# Side-chain changes in an antibody against a sulfur carrier protein

Our target was the molybdopterin synthase sulfur carrier subunit from Oceanospirillaceae.

Target sequence: MIRVYFFAKIKEQLSLDFFDLDIKTPCTVFDIRKSLISEFNTYEKLFSIDYAICAVNQELSDEKKCVESNDEVAFFPPVTGG

Starting antibody Fv, with heavy (H:) and light (L:) chains each numbered sequentially: VH: QVQLQESGPGLVKPSETLSLTCTVSGFSISYYNWHWVRQAPGKGLEWLGVIDADGDTYYNTPFTSRLTISVDTSKNQFSLKLSSVTAADTAVYYCARTGGGALEHWGQGTLVTVSS VL: EIVLTQSPDFQSVTPKEKVTITCRASQSVSKQLHWYQQKPDQSPKLLIKIISTLESGIPSRFSGSGSGTDFTLTINSLEAEDAATYYCQQAYDDPFTFGQGTKLEIK

The predicted pose of the binder on its target:
Amino acid sequence: MIRVYFFAKIKEQLSLDFFDLDIKTPCTVFDIRKSLISEFNTYEKLFSIDYAICAVNQELSDEKKCVESNDEVAFFPPVTGG
Amino acid sequence: QVQLQESGPGLVKPSETLSLTCTVSGFSISYYNWHWVRQAPGKGLEWLGVIDADGDTYYNTPFTSRLTISVDTSKNQFSLKLSSVTAADTAVYYCARTGGGALEHWGQGTLVTVSS
Amino acid sequence: EIVLTQSPDFQSVTPKEKVTITCRASQSVSKQLHWYQQKPDQSPKLLIKIISTLESGIPSRFSGSGSGTDFTLTINSLEAEDAATYYCQQAYDDPFTFGQGTKLEIK
């Protein structure tokens, strides 16, 4: 089980600070993204690779990043000019 | 605070189009997903459809040929049109906003009666 | 379409009693199961989202549990103001669907 945190527009549209994802560890950021899209299928656009950035333990991470049960995972939109 | 208010005619004749508007205050309509749900007198809740933040619509299967949901961002409103109504469409109609799939905010509801 | 079946349809209850309402899904809805309260002549109000997370302002006597296909709403010490109809709702797959409702009355 991995706790996934949400920030900014993702947090607001889901009205969730975090979600406890039932996924076998170790896994990849790609696996986590797919599982979130499946869980929140009406919000799949929020989690698309073209929109949502992932950080693992406060470091920006690519899709191949290995994630374990104790890791802190976060999803947030890219920063855009105001 | 987010508030939703339905408005429109309370009486519609059979075969005509039911038209309702939901006015949203306290938040921009462009940031959330907006739903219509109805409840026939003495019956349960029936989900009709949603318009998402990108303007894409998804309708419950029985309504796909008759239902249109649209948004007017300049007025912070979204609307429901249901064509070819019958007495079976008599219900209280609610607009609602989704957060995480749950309908967090609901309008007060408006009764629409379909009668000759 | 995912069918949600609630039990019981109706229950007459005494204040301070524990009340349990069940919701069974025709297929797994994962964690996308929510509960609403609707009092007479009012719009529904979200009580619990994602199985067990209470909405802000909802009394702690309400709790939710379950997984996959079997879910439960519990009121640990019923208050007179809890007389209402309760609905479960899944948001896992389109179309979103509601249970048929459970009406609680005060004895």

Every structure and outcome here came from comparing computed predictions, and none was measured.

## The CDR3 loops and light-chain CDR1

We began with L:Asp93Gly, and predicted affinity improved greatly. In CDR-L3, the aspartate had only grazed the target's Asn41 (target residues carry no prefix), whereas glycine hydrogen-bonded to it through the backbone. Next door, L:Tyr92 gained a hydrogen bond to Ser38 and packing against Glu39, although L:Gln32 lost a bond to Glu39. Glycine's flexibility may have let the loop settle closer. This variant became the parent, the design on which further changes were made.

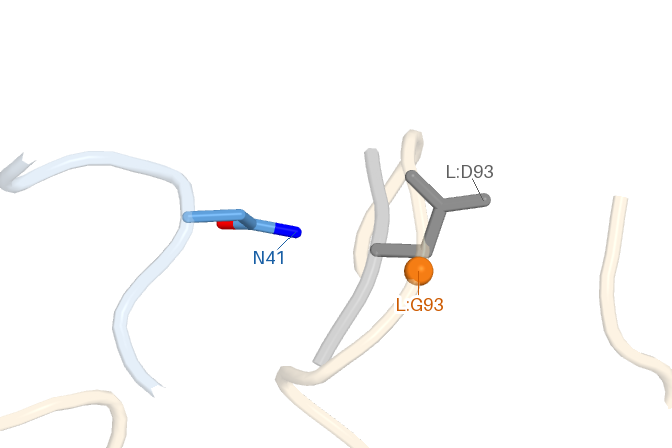
L:Asp93Gly beside Asn41, with the old side chain in gray, the new residue in orange and the target's residues in blue. The close-ups each come from a single predicted structure, whose polar contacts are dashed; a bond that most other predictions lack is treated as absent in the text.

Introducing H:Gly99Asn sharply decreased predicted affinity. This CDR-H3 glycine had lain lightly against Gln13, Leu14, Ser15 and Tyr43, and with asparagine the complex could not be modelled reliably. Perhaps there was no room for a side chain, or the loop needed glycine's backbone freedom.

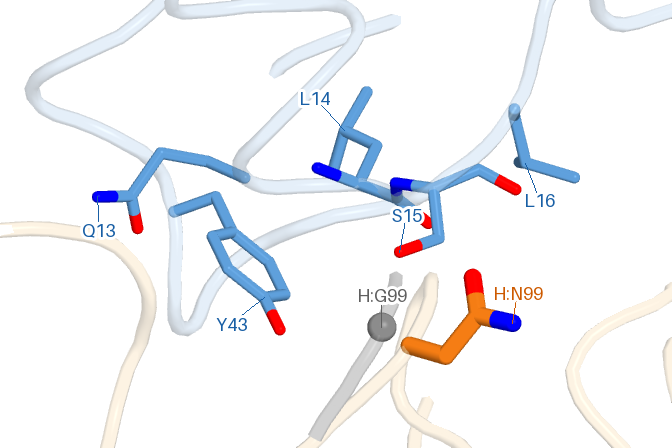
H:Gly99Asn with the target's Gln13 through Leu16 and Tyr43.

Against the parent, L:Ser30Arg was predicted to lose on binding. The CDR-L1 serine had hydrogen-bonded to Glu39. Arginine made a salt bridge and packed there, and also bonded to Ser38, but L:Tyr92 lost its hold on those same residues. The new contacts seem to have come at a neighbor's expense.

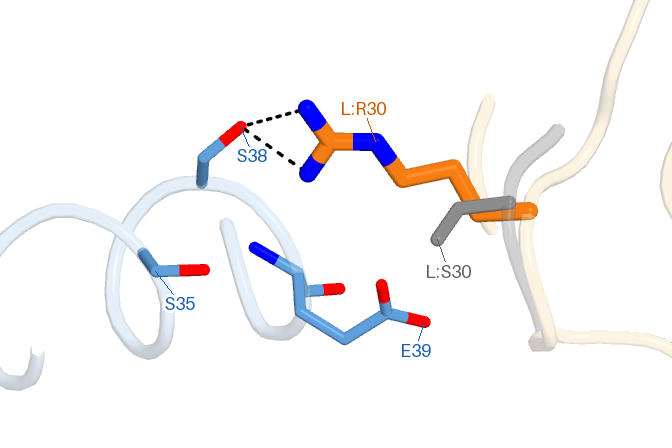
L:Ser30Arg with the target's Ser35, Ser38 and Glu39.

For L:Tyr92Asp, the computed call was much weaker binding than the parent's. Tyrosine had engaged Ser38, Glu39 and Asn41, and the variant gave no dependable bound structure. Removing the ring and placing a negative charge near Glu39 could both have hurt.

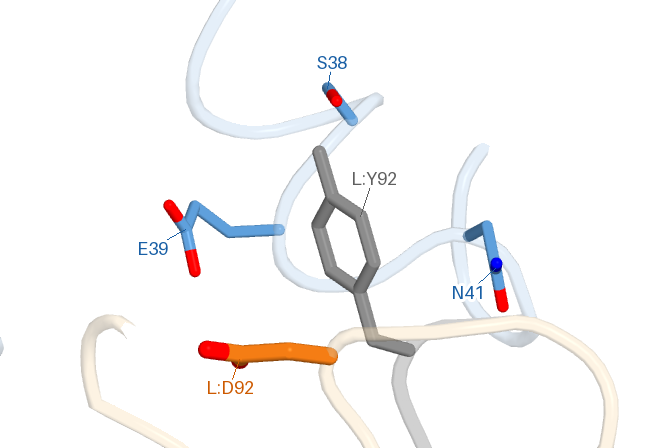
L:Tyr92Asp with the target's Ser38, Glu39 and Asn41.

As a variant of the parent, L:Gln32Leu was a far weaker predicted binder. Glutamine, in CDR-L1, had rested against Glu39 and hydrogen-bonded to its backbone. A leucine side chain cannot make that bond, a plausible cause, though the variant's placement was too uncertain to inspect.

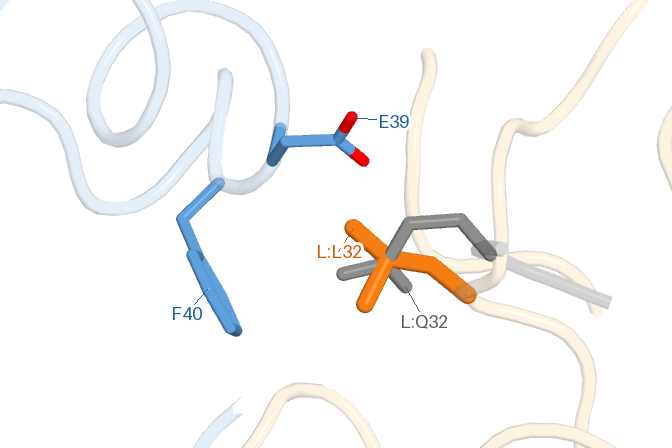
L:Gln32Leu with the target's Glu39 and Phe40.

## The heavy chain at Lys45, Ser15 and Tyr43

The H:Asp56Glu variant looked like a worse binder than the parent in the predictions. The CDR-H2 aspartate had formed a salt bridge with Lys45, which glutamate hardly contacted. The charge was the same, so the extra length probably put it in a less useful place.

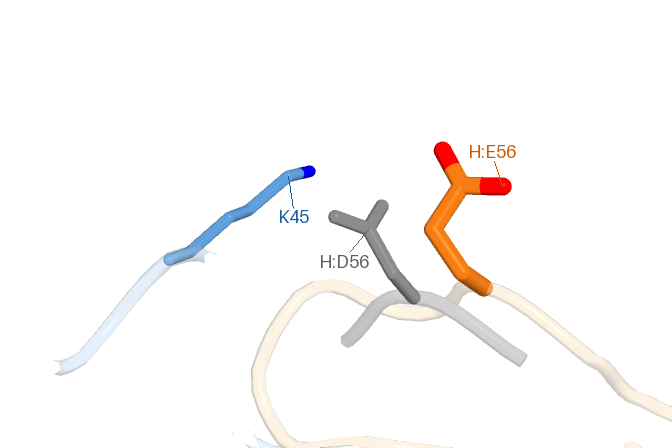
H:Asp56Glu with the target's Lys45.

With the opposite swap, H:Glu104Asp, predicted affinity was compromised. This CDR-H3 glutamate had hydrogen-bonded to Ser15, and the shorter aspartate apparently fell short. New bonds from H:Tyr32 to Glu12 and from H:Thr98 to Tyr43 did not compensate. So at neither position were the two acids interchangeable.

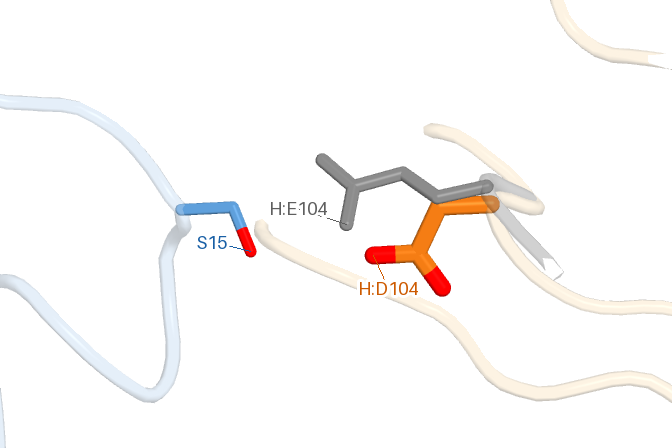
H:Glu104Asp with the target's Ser15.

Putting H:Asn33Arg into CDR-H1 lowered expected affinity by a large margin. Asparagine had leaned on Tyr43, while arginine yielded no trustworthy arrangement of the complex. A long, positive side chain may have been hard to accommodate there.

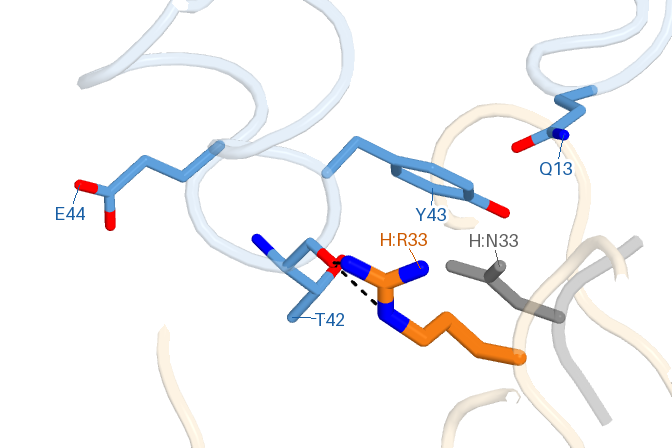
H:Asn33Arg with the target's Gln13, Thr42, Tyr43 and Glu44.

Set against the parent, H:Thr98Glu won on predicted binding. Threonine, in CDR-H3, had merely brushed Gln13 and Tyr43. Glutamate hydrogen-bonded to Thr42 and Tyr43 and packed against that tyrosine, while L:Lys49 picked up contact with Leu16. The longer side chain presumably brought a good acceptor within reach of the target's hydroxyl groups. This variant became the parent.

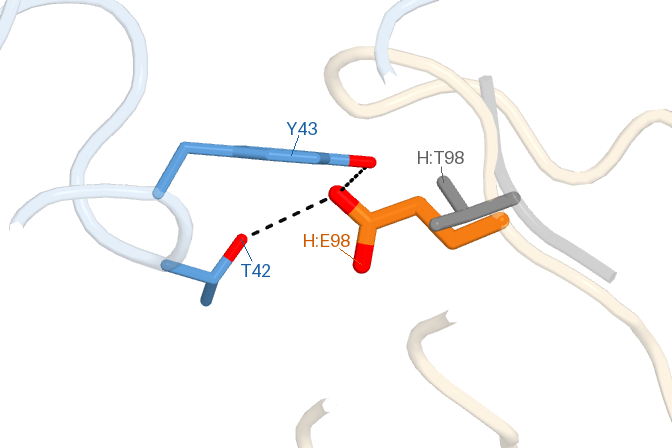
H:Thr98Glu with the target's Thr42 and Tyr43.

For H:Asn33Tyr, the computed verdict was essentially unchanged binding. In this parent, asparagine hydrogen-bonded to Thr42. Tyrosine bonded to the Thr42 backbone and lay against Thr42 and Tyr43. Elsewhere, contacts were traded: H:Asp52 gained a salt bridge to Lys45, while H:Asp54 and L:Lys49 lost packing. The change was not kept, but it suggested that bulk alone had not been arginine's problem.

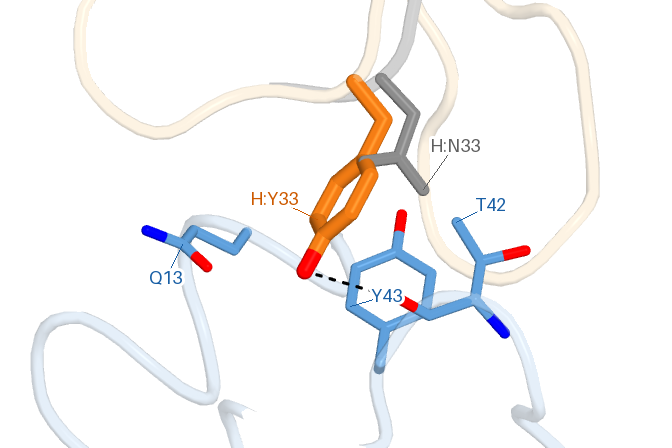
H:Asn33Tyr with the target's Gln13, Thr42 and Tyr43.

## The light chain along Ser15 to Asp22

L:Lys31Tyr made a much weaker predicted binder than the parent. Consider what this CDR-L1 lysine had been doing: it lay against Phe19, bonded to the Asp20 backbone, paired with the charge of Asp22 and held Glu39 through its own backbone. No reliable complex emerged with tyrosine, possibly because a neutral ring could not replace the salt bridge.

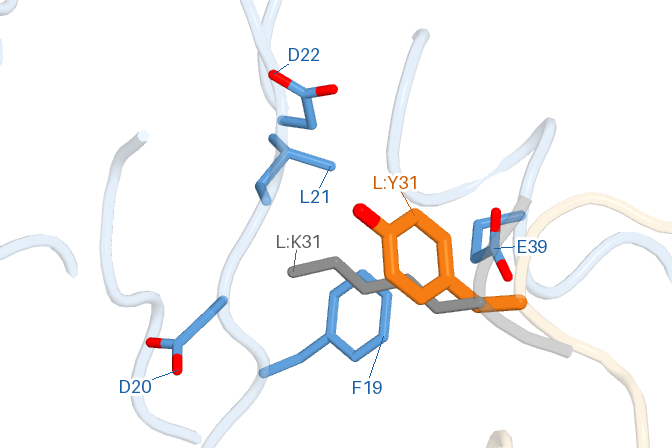
L:Lys31Tyr with the target's Phe19 through Asp22 and Glu39.

The L:Lys49Thr variant looked like a far worse binder when modelled. Although a framework residue, this lysine had hydrogen-bonded to the Ser15 backbone and packed against Leu16. Threonine, probably too short, made no lasting contact, and L:Gln32 also lost its bond to the Glu39 backbone.

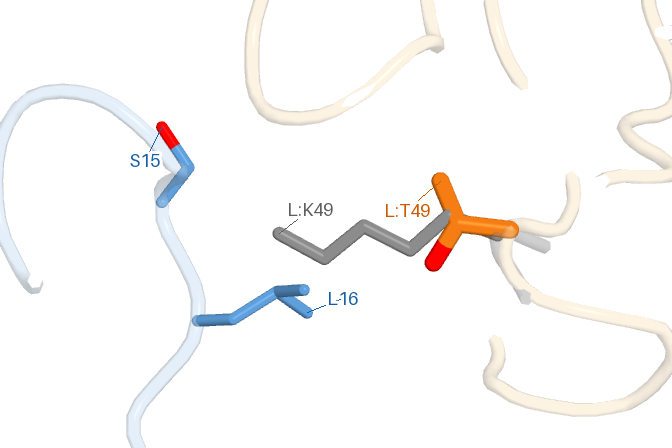
L:Lys49Thr with the target's Ser15 and Leu16.

## Around Thr42 and Glu39

With H:Asp52Asn, predicted affinity improved. Both old and new side chains at this CDR-H2 position only skimmed Thr42, and the gain in contact lay elsewhere, between H:Tyr31 and Lys9. The contacts did not really explain the result. The change was carried forward into the parent.

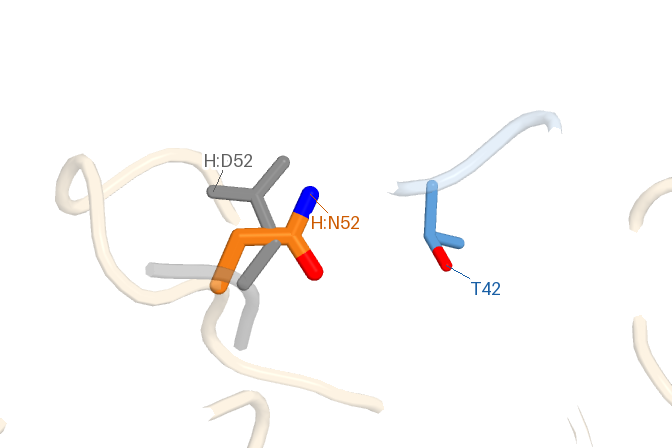
H:Asp52Asn with the target's Thr42.

Introducing L:Ser30Asn decreased modelled affinity. Asparagine kept serine's hydrogen bond to Glu39 and added packing, and H:Asn52 gained a bond to the Thr42 backbone, so no lost contact accounted for it. Taken with the arginine variant, it suggested that this position preferred a small side chain.

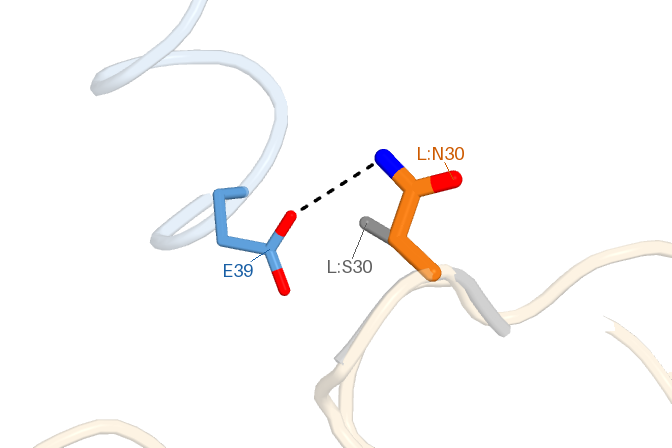
L:Ser30Asn with the target's Glu39.

Compared with the parent, L:Gln32Ala was expected to lose on binding. Glutamine's hydrogen bonds and packing with Glu39 dwindled to a faint touch, and L:Tyr92 traded its bond to Ser38 for packing. Both alanine and leucine lacked the amide, which was probably what this site needed.

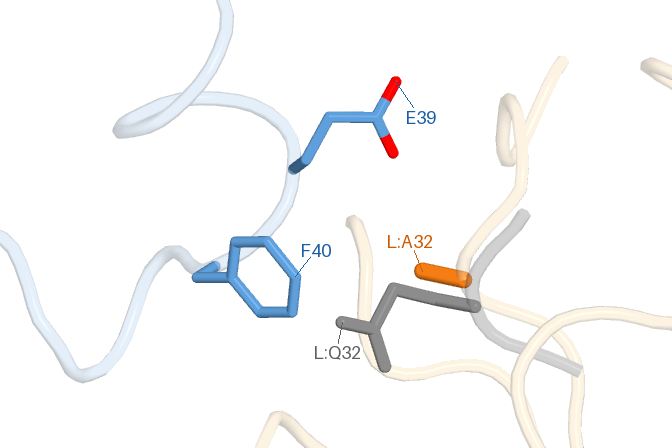
L:Gln32Ala with the target's Glu39 and Phe40.

## Heavy-chain CDR1 and the helix bearing Gln13

The H:Phe27Tyr variant looked neither better nor worse than the parent in predicted binding. Neither ring made sustained contact with the target, so the added hydroxyl presumably had little to do. H:Asn52 gained a bond to the Thr42 backbone without evident benefit, and phenylalanine stayed.

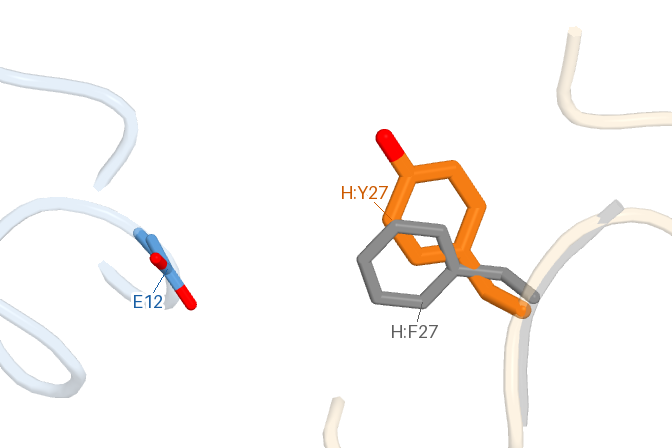
H:Phe27Tyr with the target's Glu12.

Predicted affinity for H:Tyr32Leu was severely compromised. Leucine packed against Gln13, as tyrosine had, but H:Glu98 lost its hydrogen bond to Thr42. The ring may have helped position CDR-H3, though the contacts only partly explained so large a drop.

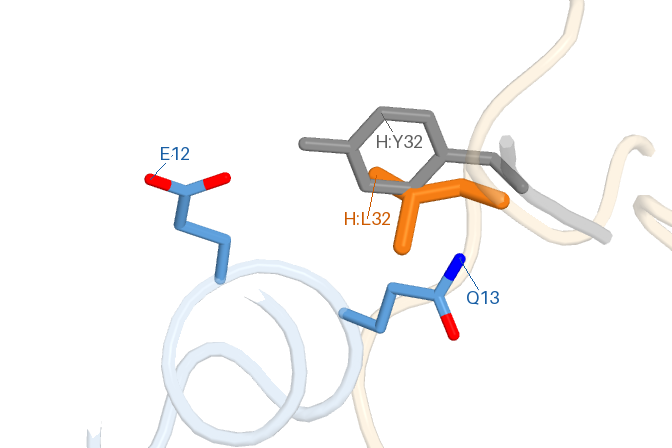
H:Tyr32Leu with the target's Glu12 and Gln13.

Bringing H:Tyr31Asp into the parent increased predicted affinity. Tyrosine had rested against Lys9, whereas aspartate formed a salt bridge with it and kept the backbone hydrogen bond to Gln13. Pairing the charges apparently outweighed the loss of the bond between H:Glu98 and Tyr43, and the change was kept.

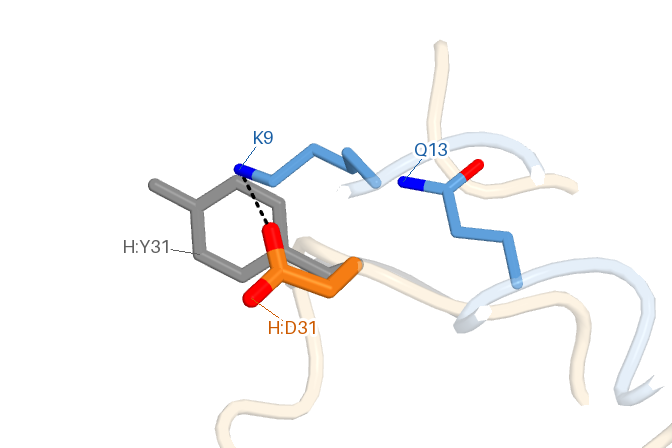
H:Tyr31Asp with the target's Lys9 and Gln13.

## The whole interface

The best design overall combined L:Asp93Gly, H:Thr98Glu, H:Asp52Asn and H:Tyr31Asp. It was predicted to bind far better than the start, with a confidently modelled interface.

Final sequence: VH: QVQLQESGPGLVKPSETLSLTCTVSGFSISDYNWHWVRQAPGKGLEWLGVINADGDTYYNTPFTSRLTISVDTSKNQFSLKLSSVTAADTAVYYCAREGGGALEHWGQGTLVTVSS VL: EIVLTQSPDFQSVTPKEKVTITCRASQSVSKQLHWYQQKPDQSPKLLIKIISTLESGIPSRFSGSGSGTDFTLTINSLEAEDAATYYCQQAYGDPFTFGQGTKLEIK

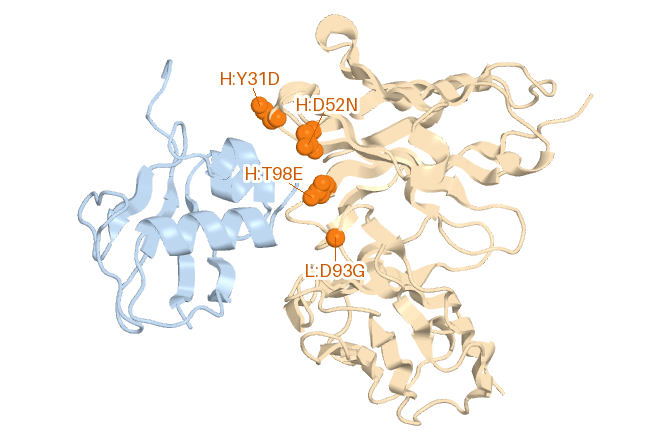
The final complex, with the target in pale blue, the binder in pale orange and the side chains that differ from the start as orange spheres.

So what did this target want? On the heavy chain, the predictions favored acids of suitable length: H:Asp31 for Lys9, H:Glu98 for Thr42 and Tyr43, and H:Glu104 for Ser15. Near Lys45 they preferred H:Asp56 to glutamate, although the final salt bridge came from the untested H:Asp54. They also favored neutral H:Asn52 and aromatic H:Tyr32, and accepted tyrosine in place of H:Asn33.

On the light chain, they favored long, positive L:Lys31 and L:Lys49 along the stretch from Ser15 to Asp22, with small L:Ser30, the amide of L:Gln32 and the ring of L:Tyr92 gathered around Glu39. In the CDR3 loops, they preferred no side chain at L:Gly93 and H:Gly99.

They argued against arginine in place of H:Asn33 or L:Ser30, an acid in place of L:Tyr92, and giving up side chains that bonded to the target's backbone. Extra contacts alone did not ensure better predicted binding, so each change had to be judged across the whole interface.